The target is a bacterial DUF2188 domain-containing protein, or possibly a single domain of it. The site of interest spans one face of a helix, the neighboring strands and nearby loops, and the binder is an antibody Fv made of a VH and a VL chain.

Target sequence: MAEKKPAVHTVPNKDGGWDNKQDGKTISHHPTKAAAEESGRRAAKQDKTEHRIHNKDGKISNANSYGNDPIPPKDKN

Starting Fv: VH: QVQLVQSGAEVKKPGASVKVSCKGSGYNIKRRTTHWVRQAPGQRLEWIGEIFAKYGLIRYNQKFKGRVTLTVDISASTAYMELSSLRSEDTAVYYCARLSRKGSGFDIWGQGTLVTVSS VL: DVVMTQSPLSLPVTPGEPASISCRSSQSLLDSDGYNALNWYLQKPGQSPQLLIYGASNRFSGVPDRFSGSGSGTDFTLKISRVEAEDVGVYYCMQTAEYPLTFGQGTKVEIK

Numbering runs sequentially along each chain; binder residues are marked VH or VL, and unmarked residues belong to the target. All structures and binding effects here are computed, and none has been checked by experiment.

At the start, VH Tyr55, VH Leu57 and VL Tyr99 lie against the target helix, where VH Arg59 forms a salt bridge with Glu38. VH Phe52 rests on Ser28, CDR-H3 reaches Asp15, His29 and Pro31, and CDR-L1 meets Gly16 and Lys56. Each variant is built on and compared with the template, the best design up to that point.

The first variant puts tryptophan in place of VL Tyr54, a framework residue, and predicted affinity increases. The tyrosine only grazes the target's Asp15, whereas the tryptophan packs against it. The larger indole ring probably spans a gap that the phenol leaves open. This variant becomes the template.

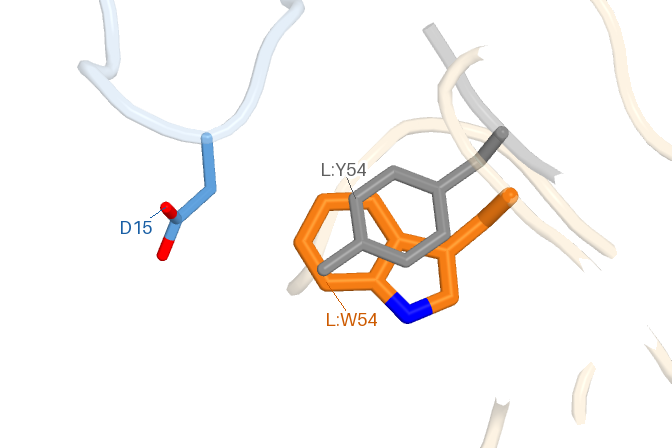
Tryptophan (orange) in place of VL Tyr54 (gray), with the target's Asp15 (blue). Throughout, dashed lines are the polar contacts of just the one model drawn; the text goes by what most predictions agree on, which may be fewer bonds.

With tryptophan in place of VH Tyr55, in CDR-H2, predicted affinity decreases sharply. The tyrosine sits against Ile27, Ala43 and Gln46, where strand meets helix, and has a backbone hydrogen bond with Arg42. The variant cannot be placed reliably on the target. A plausible reading is that this niche fits a single ring and is crowded by a fused pair.

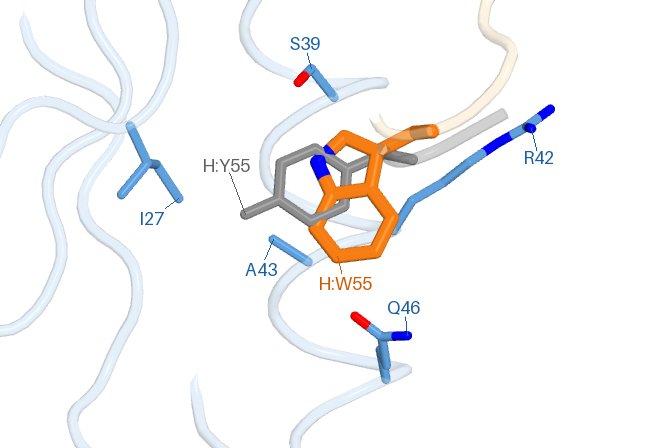
Tryptophan in place of VH Tyr55, with target residues Ile27, Ser39, Arg42, Ala43 and Gln46.

Arginine in place of VH Lys102, in CDR-H3, leaves predicted affinity about the same. The lysine hardly reaches Asp15, while the arginine forms a salt bridge with it. Pairing charges means stripping water from both, a cost that may cancel the gain here. The template keeps its lysine.

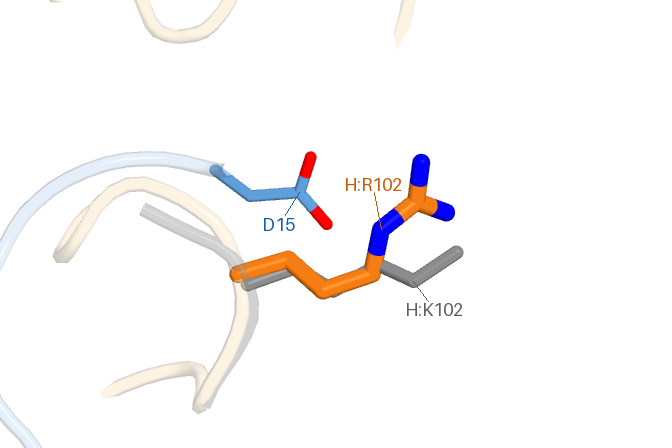
Arginine in place of VH Lys102, with the target's Asp15.

Next come glutamate in place of VH Thr33, in CDR-H1, and aspartate in place of VH Gly56, in CDR-H2. The predicted effect is negative. In the template, the threonine brushes His29 and the glycine backbone hydrogen-bonds to Arg42. The variant's binding geometry is too uncertain to show new contacts, and this result alone cannot say which acidic side chain is responsible.

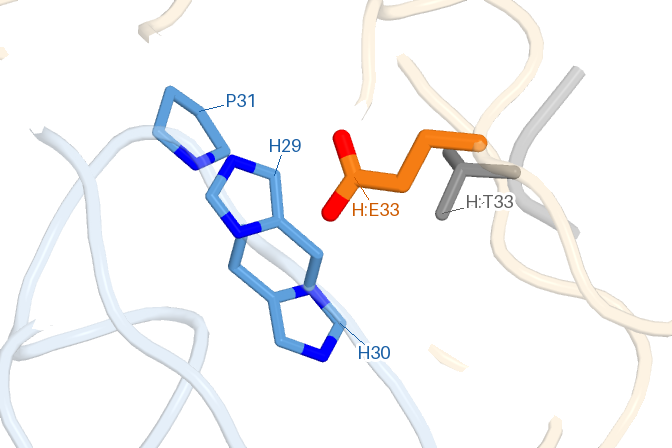
Glutamate in place of VH Thr33, with target residues His29, His30 and Pro31.

Combining alanine in place of VH Phe52 with serine in place of VL Ala97 has a strongly negative predicted effect. The CDR-H2 phenylalanine lies against Ser28, while the original CDR-L3 alanine only skims Thr32. No dependable model of the new complex emerges. Losing the aromatic ring could leave a hollow in the interface, although neither mutation is tested separately.

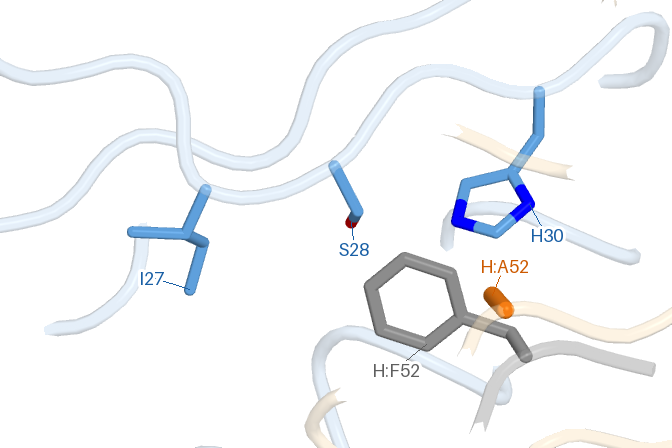
Alanine in place of VH Phe52, with target residues Ile27, Ser28 and His30.

With glutamate in place of VH Arg31 and glycine in place of VL Tyr35, predicted affinity decreases. The CDR-H1 position stays marginal to Ile27 with either charge. In CDR-L1, the tyrosine's packing against Asp15 and Gly16 disappears, and the glycine merely grazes Lys56. Elsewhere, VH Phe52 gains contact with His30 and VH Lys54 hydrogen-bonds to the Ile27 backbone, but VH Arg101 leaves His29. Rings lie well over glycine's exposed backbone, so the missing tyrosine is a likely cost, though the charge reversal may contribute.

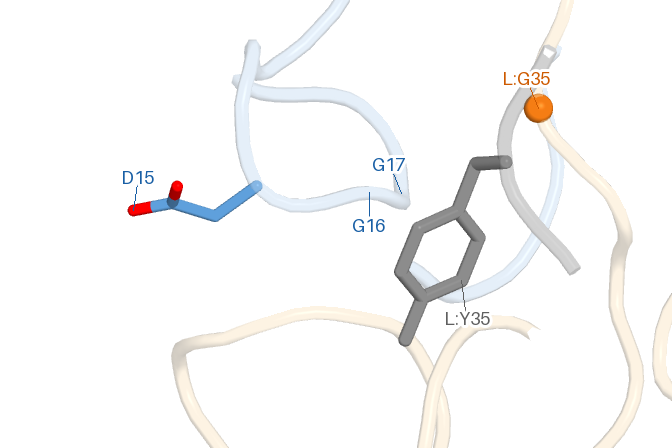
Glycine in place of VL Tyr35, with target residues Asp15, Gly16 and Gly17.

A variant carrying lysine in place of VH Arg59 and asparagine in place of VH Gly103 shows a large decrease in predicted affinity. The arginine pairs with Glu38, and the CDR-H3 glycine uses its backbone to hydrogen-bond with His29 and the backbone of Asp15. The variant's placement is unresolved. Lysine keeps the charge but may miss the salt bridge's geometry, and asparagine may obstruct the close approach of the backbones; either could account for the loss.

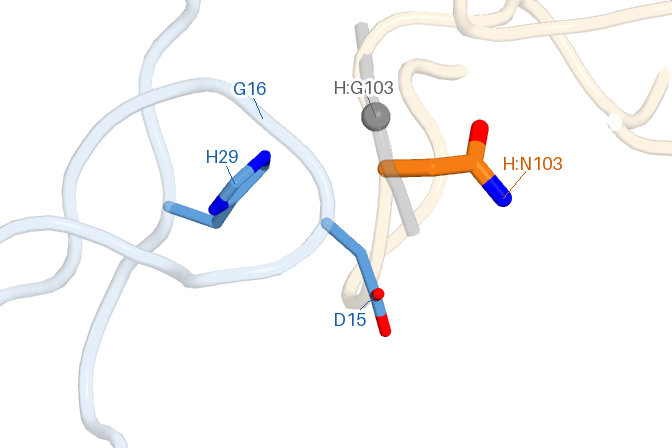
Asparagine in place of VH Gly103, with target residues Asp15, Gly16 and His29.

For isoleucine in place of VH Leu99, in CDR-H3, the predicted effect is strongly negative. Leucine nestles against His29 and Pro31, and its isomer yields no trustworthy arrangement of the complex. Since the two are alike in size and hydrophobicity, shape is the probable cause: isoleucine branches right beside the backbone.

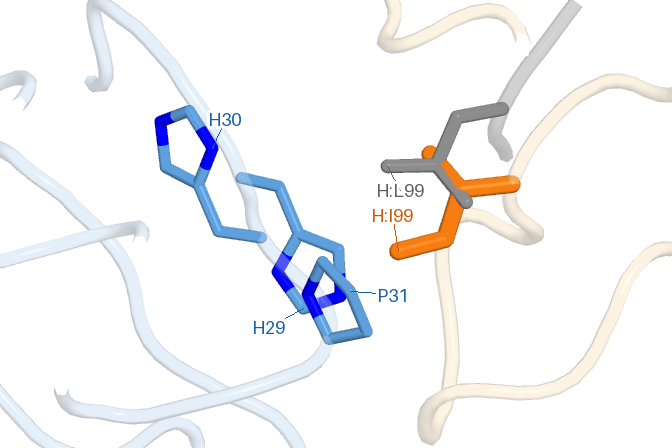
Isoleucine in place of VH Leu99, with target residues His29, His30 and Pro31.

Lysine in place of VL Tyr99, in CDR-L3, decreases predicted affinity greatly. The tyrosine covers Pro31, Thr32 and Ala35, where a loop leads into the helix. Where the lysine would sit is unclear, but a flexible, charged chain seems a poor substitute for a broad ring on this uncharged patch.

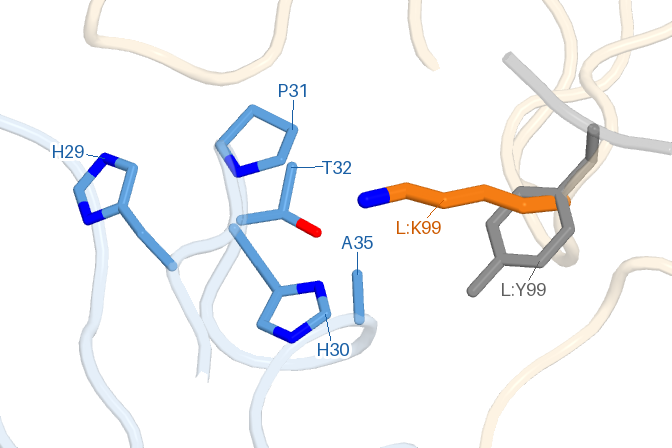
Lysine in place of VL Tyr99, with target residues His29, His30, Pro31, Thr32 and Ala35.

Glutamate in place of VH Thr33 now appears alone, and predicted affinity increases greatly. Where threonine only brushes His29, glutamate packs against His30 and hydrogen-bonds to it, presumably because its extra length brings a good acceptor within reach of the histidine. CDR-H2 adjusts too: VH Phe52 gains His30, VH Tyr55 gains Ser28 but loses its hydrogen bond with Arg42, and VH Leu57 trades Ser39 and Arg42 for Ala35.

This variant becomes the template. It also implicates aspartate in place of VH Gly56 in the earlier pair's decline, since the two variants differ only there.

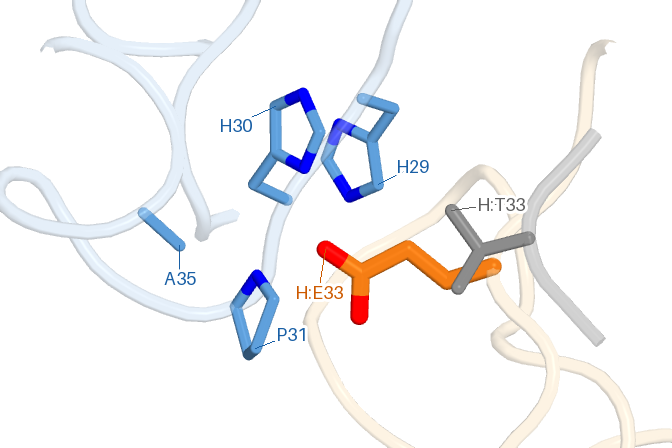
Glutamate in place of VH Thr33, with target residues His29, His30, Pro31 and Ala35.

Tyrosine in place of VH Phe52, together with arginine in place of VL Asp33, has a strongly negative predicted effect. The phenylalanine contacts Ser28 and His30; the CDR-L1 aspartate contacts Pro12 and Lys56, with a backbone hydrogen bond to the latter. The variant has no well-defined position on the target. Arginine may repel Lys56, or the added hydroxyl may lack room, and the pairing leaves both possibilities open.

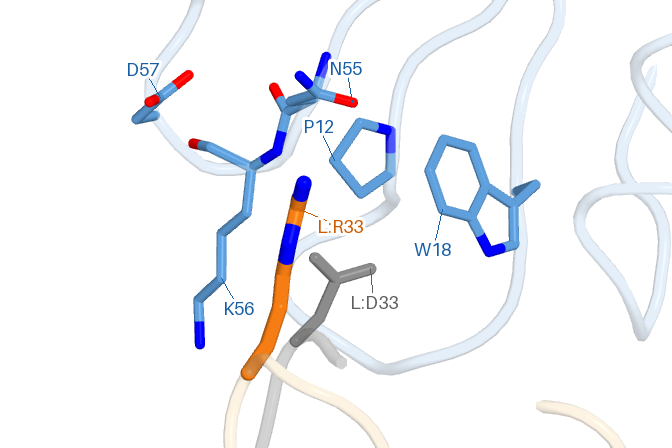
Arginine in place of VL Asp33, overlaid on the earlier design's pose, with target residues Pro12, Trp18, Asn55, Lys56 and Asp57.

With methionine in place of VH Glu33 and threonine in place of VL Tyr35, predicted affinity decreases steeply. The modeled complex is too doubtful to read for contacts. Methionine lacks the carboxylate that suits His30, and threonine is probably too short to cover Asp15 and Gly16 as tyrosine does, so both mutations may contribute.

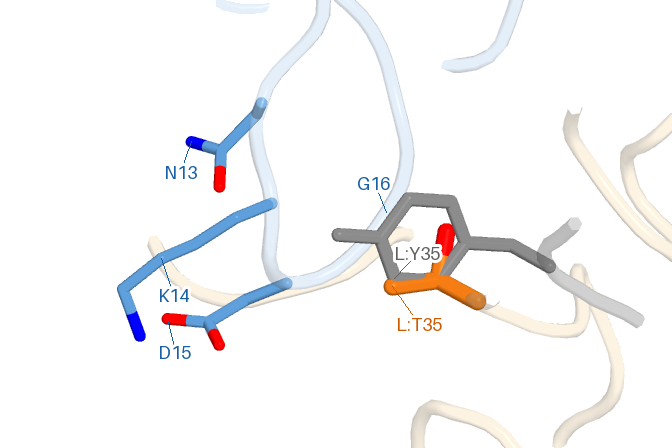
Threonine in place of VL Tyr35, with target residues Asn13, Lys14, Asp15 and Gly16.

Tyrosine in place of VH Glu33, as a single mutation, has a large negative predicted effect. It removes the glutamate that hydrogen-bonds to His30, and no reliable binding arrangement is found. Tyrosine can also form hydrogen bonds, which suggests that the position depends on glutamate's particular reach, slimness or charge.

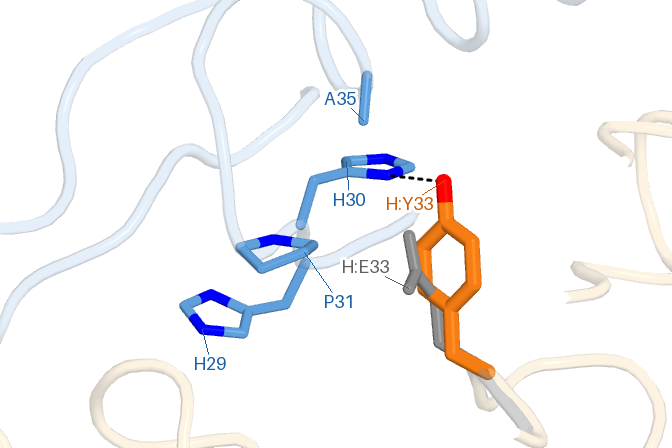
Tyrosine in place of VH Glu33, with target residues His29, His30, Pro31 and Ala35.

Another variant pairs methionine in place of VH Leu57 with phenylalanine in place of VL Leu101, and the predicted effect is positive. Methionine keeps leucine's contacts with Ala35 and Glu38 and adds Ser39. In CDR-L3, where leucine makes no consistent contact, phenylalanine reaches Pro31 and Thr32. VH Arg59 also gains Ala35, while VH Tyr55 loses Ser28. A flexible chain following the helix and a ring lying against proline are both plausible benefits, but their shares cannot be separated. Both mutations enter the template.

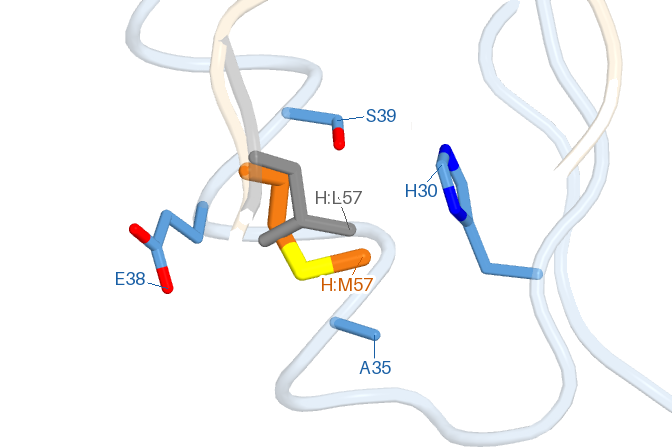
Methionine in place of VH Leu57, with target residues His30, Ala35, Glu38 and Ser39.

With phenylalanine in place of VH Tyr55, predicted affinity is essentially unchanged. The ring still meets Ile27, Ser39 and Ala43, exchanging Gln46 for Ser28, while VL Asp33 loses contact with Pro12. Taken with the tryptophan result, this suggests that ring size matters more here than the hydroxyl. The tyrosine stays.

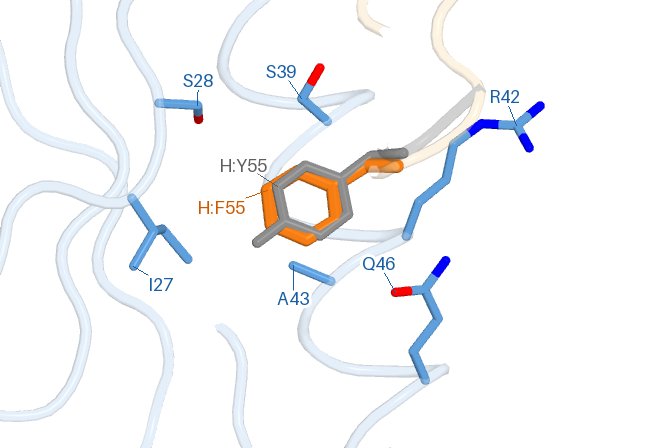
Phenylalanine in place of VH Tyr55, with target residues Ile27, Ser28, Ser39, Arg42, Ala43 and Gln46.

Aspartate in place of VL Ser32, in CDR-L1, has a roughly neutral predicted effect. Serine skims Trp18, and aspartate only grazes Lys56, forming no salt bridge despite the opposite charges. VL Asp33 again loses Pro12, and the mutation is not kept.

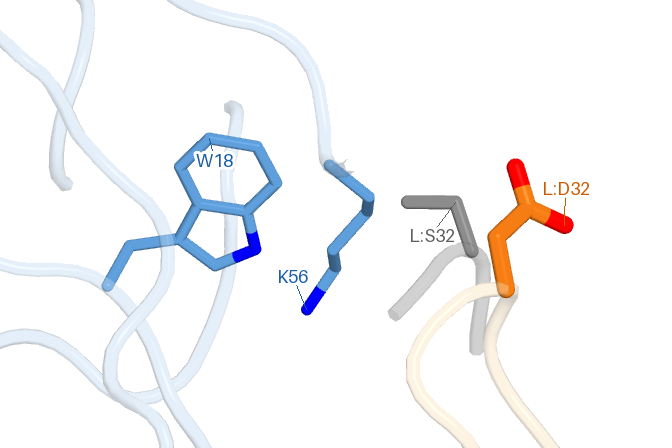
Aspartate in place of VL Ser32, with target residues Trp18 and Lys56.

Glutamine in place of VL Ser32 leaves predicted affinity about level. It too swaps a glancing contact with Trp18 for one with Lys56. The position seems too peripheral for the choice among these polar side chains to matter, and the serine remains.

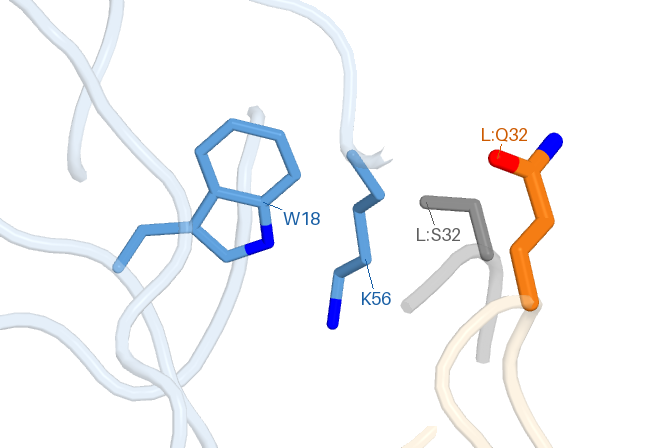
Glutamine in place of VL Ser32, with target residues Trp18 and Lys56.

The best design overall has glutamate in place of VH Thr33, methionine in place of VH Leu57, tryptophan in place of VL Tyr54 and phenylalanine in place of VL Leu101. Its predicted affinity is far higher than that of the starting Fv, and its interface is modeled with confidence.

Final Fv: VH: QVQLVQSGAEVKKPGASVKVSCKGSGYNIKRRETHWVRQAPGQRLEWIGEIFAKYGMIRYNQKFKGRVTLTVDISASTAYMELSSLRSEDTAVYYCARLSRKGSGFDIWGQGTLVTVSS VL: DVVMTQSPLSLPVTPGEPASISCRSSQSLLDSDGYNALNWYLQKPGQSPQLLIWGASNRFSGVPDRFSGSGSGTDFTLKISRVEAEDVGVYYCMQTAEYPFTFGQGTKVEIK

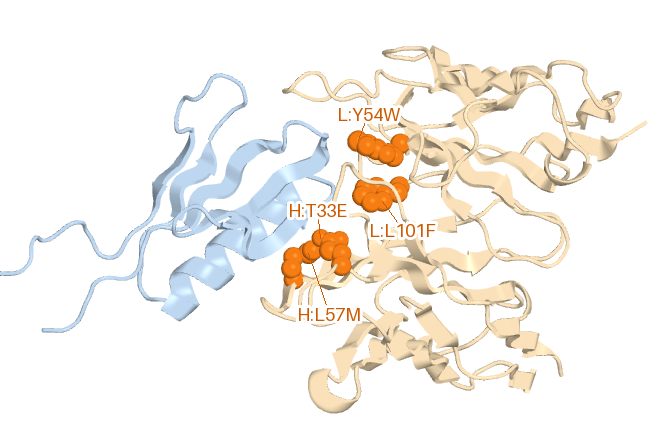
The whole final complex, with the target pale blue, the binder pale orange and the side chains that differ from the start as orange spheres.

Against this target, the predictions favor a binder that closely surrounds the stretch from His29 to Thr32. The clearest gain comes from VH Glu33 hydrogen-bonding to His30, flanked by the specific shape of VH Leu99 and the rings of VH Phe52, VL Tyr99 and VL Phe101. Along the helix, they favor a single aromatic ring such as VH Tyr55, a nonpolar chain such as VH Met57, and VH Arg59 opposite Glu38. Around Asp15 and Gly16, the preferred design uses the broad rings of VL Trp54 and VL Tyr35 and the backbone hydrogen bonds of VH Gly103, with VL Asp33 nearby against Lys56. The support for VH Phe52, VH Met57, VH Arg59, VH Gly103, VL Asp33, VL Tyr35 and VL Phe101 is less direct, since these positions change only in paired mutations.

The predictions argue against removing interface rings, enlarging VH Tyr55, shifting the branch of VH Leu99, replacing VH Glu33 with a bulky uncharged residue, or putting aspartate in place of VH Gly56. Polar swaps at the rim make little predicted difference, even when they add a salt bridge. The favored mutations are those that extend a side chain from marginal contact to a close fit with the target.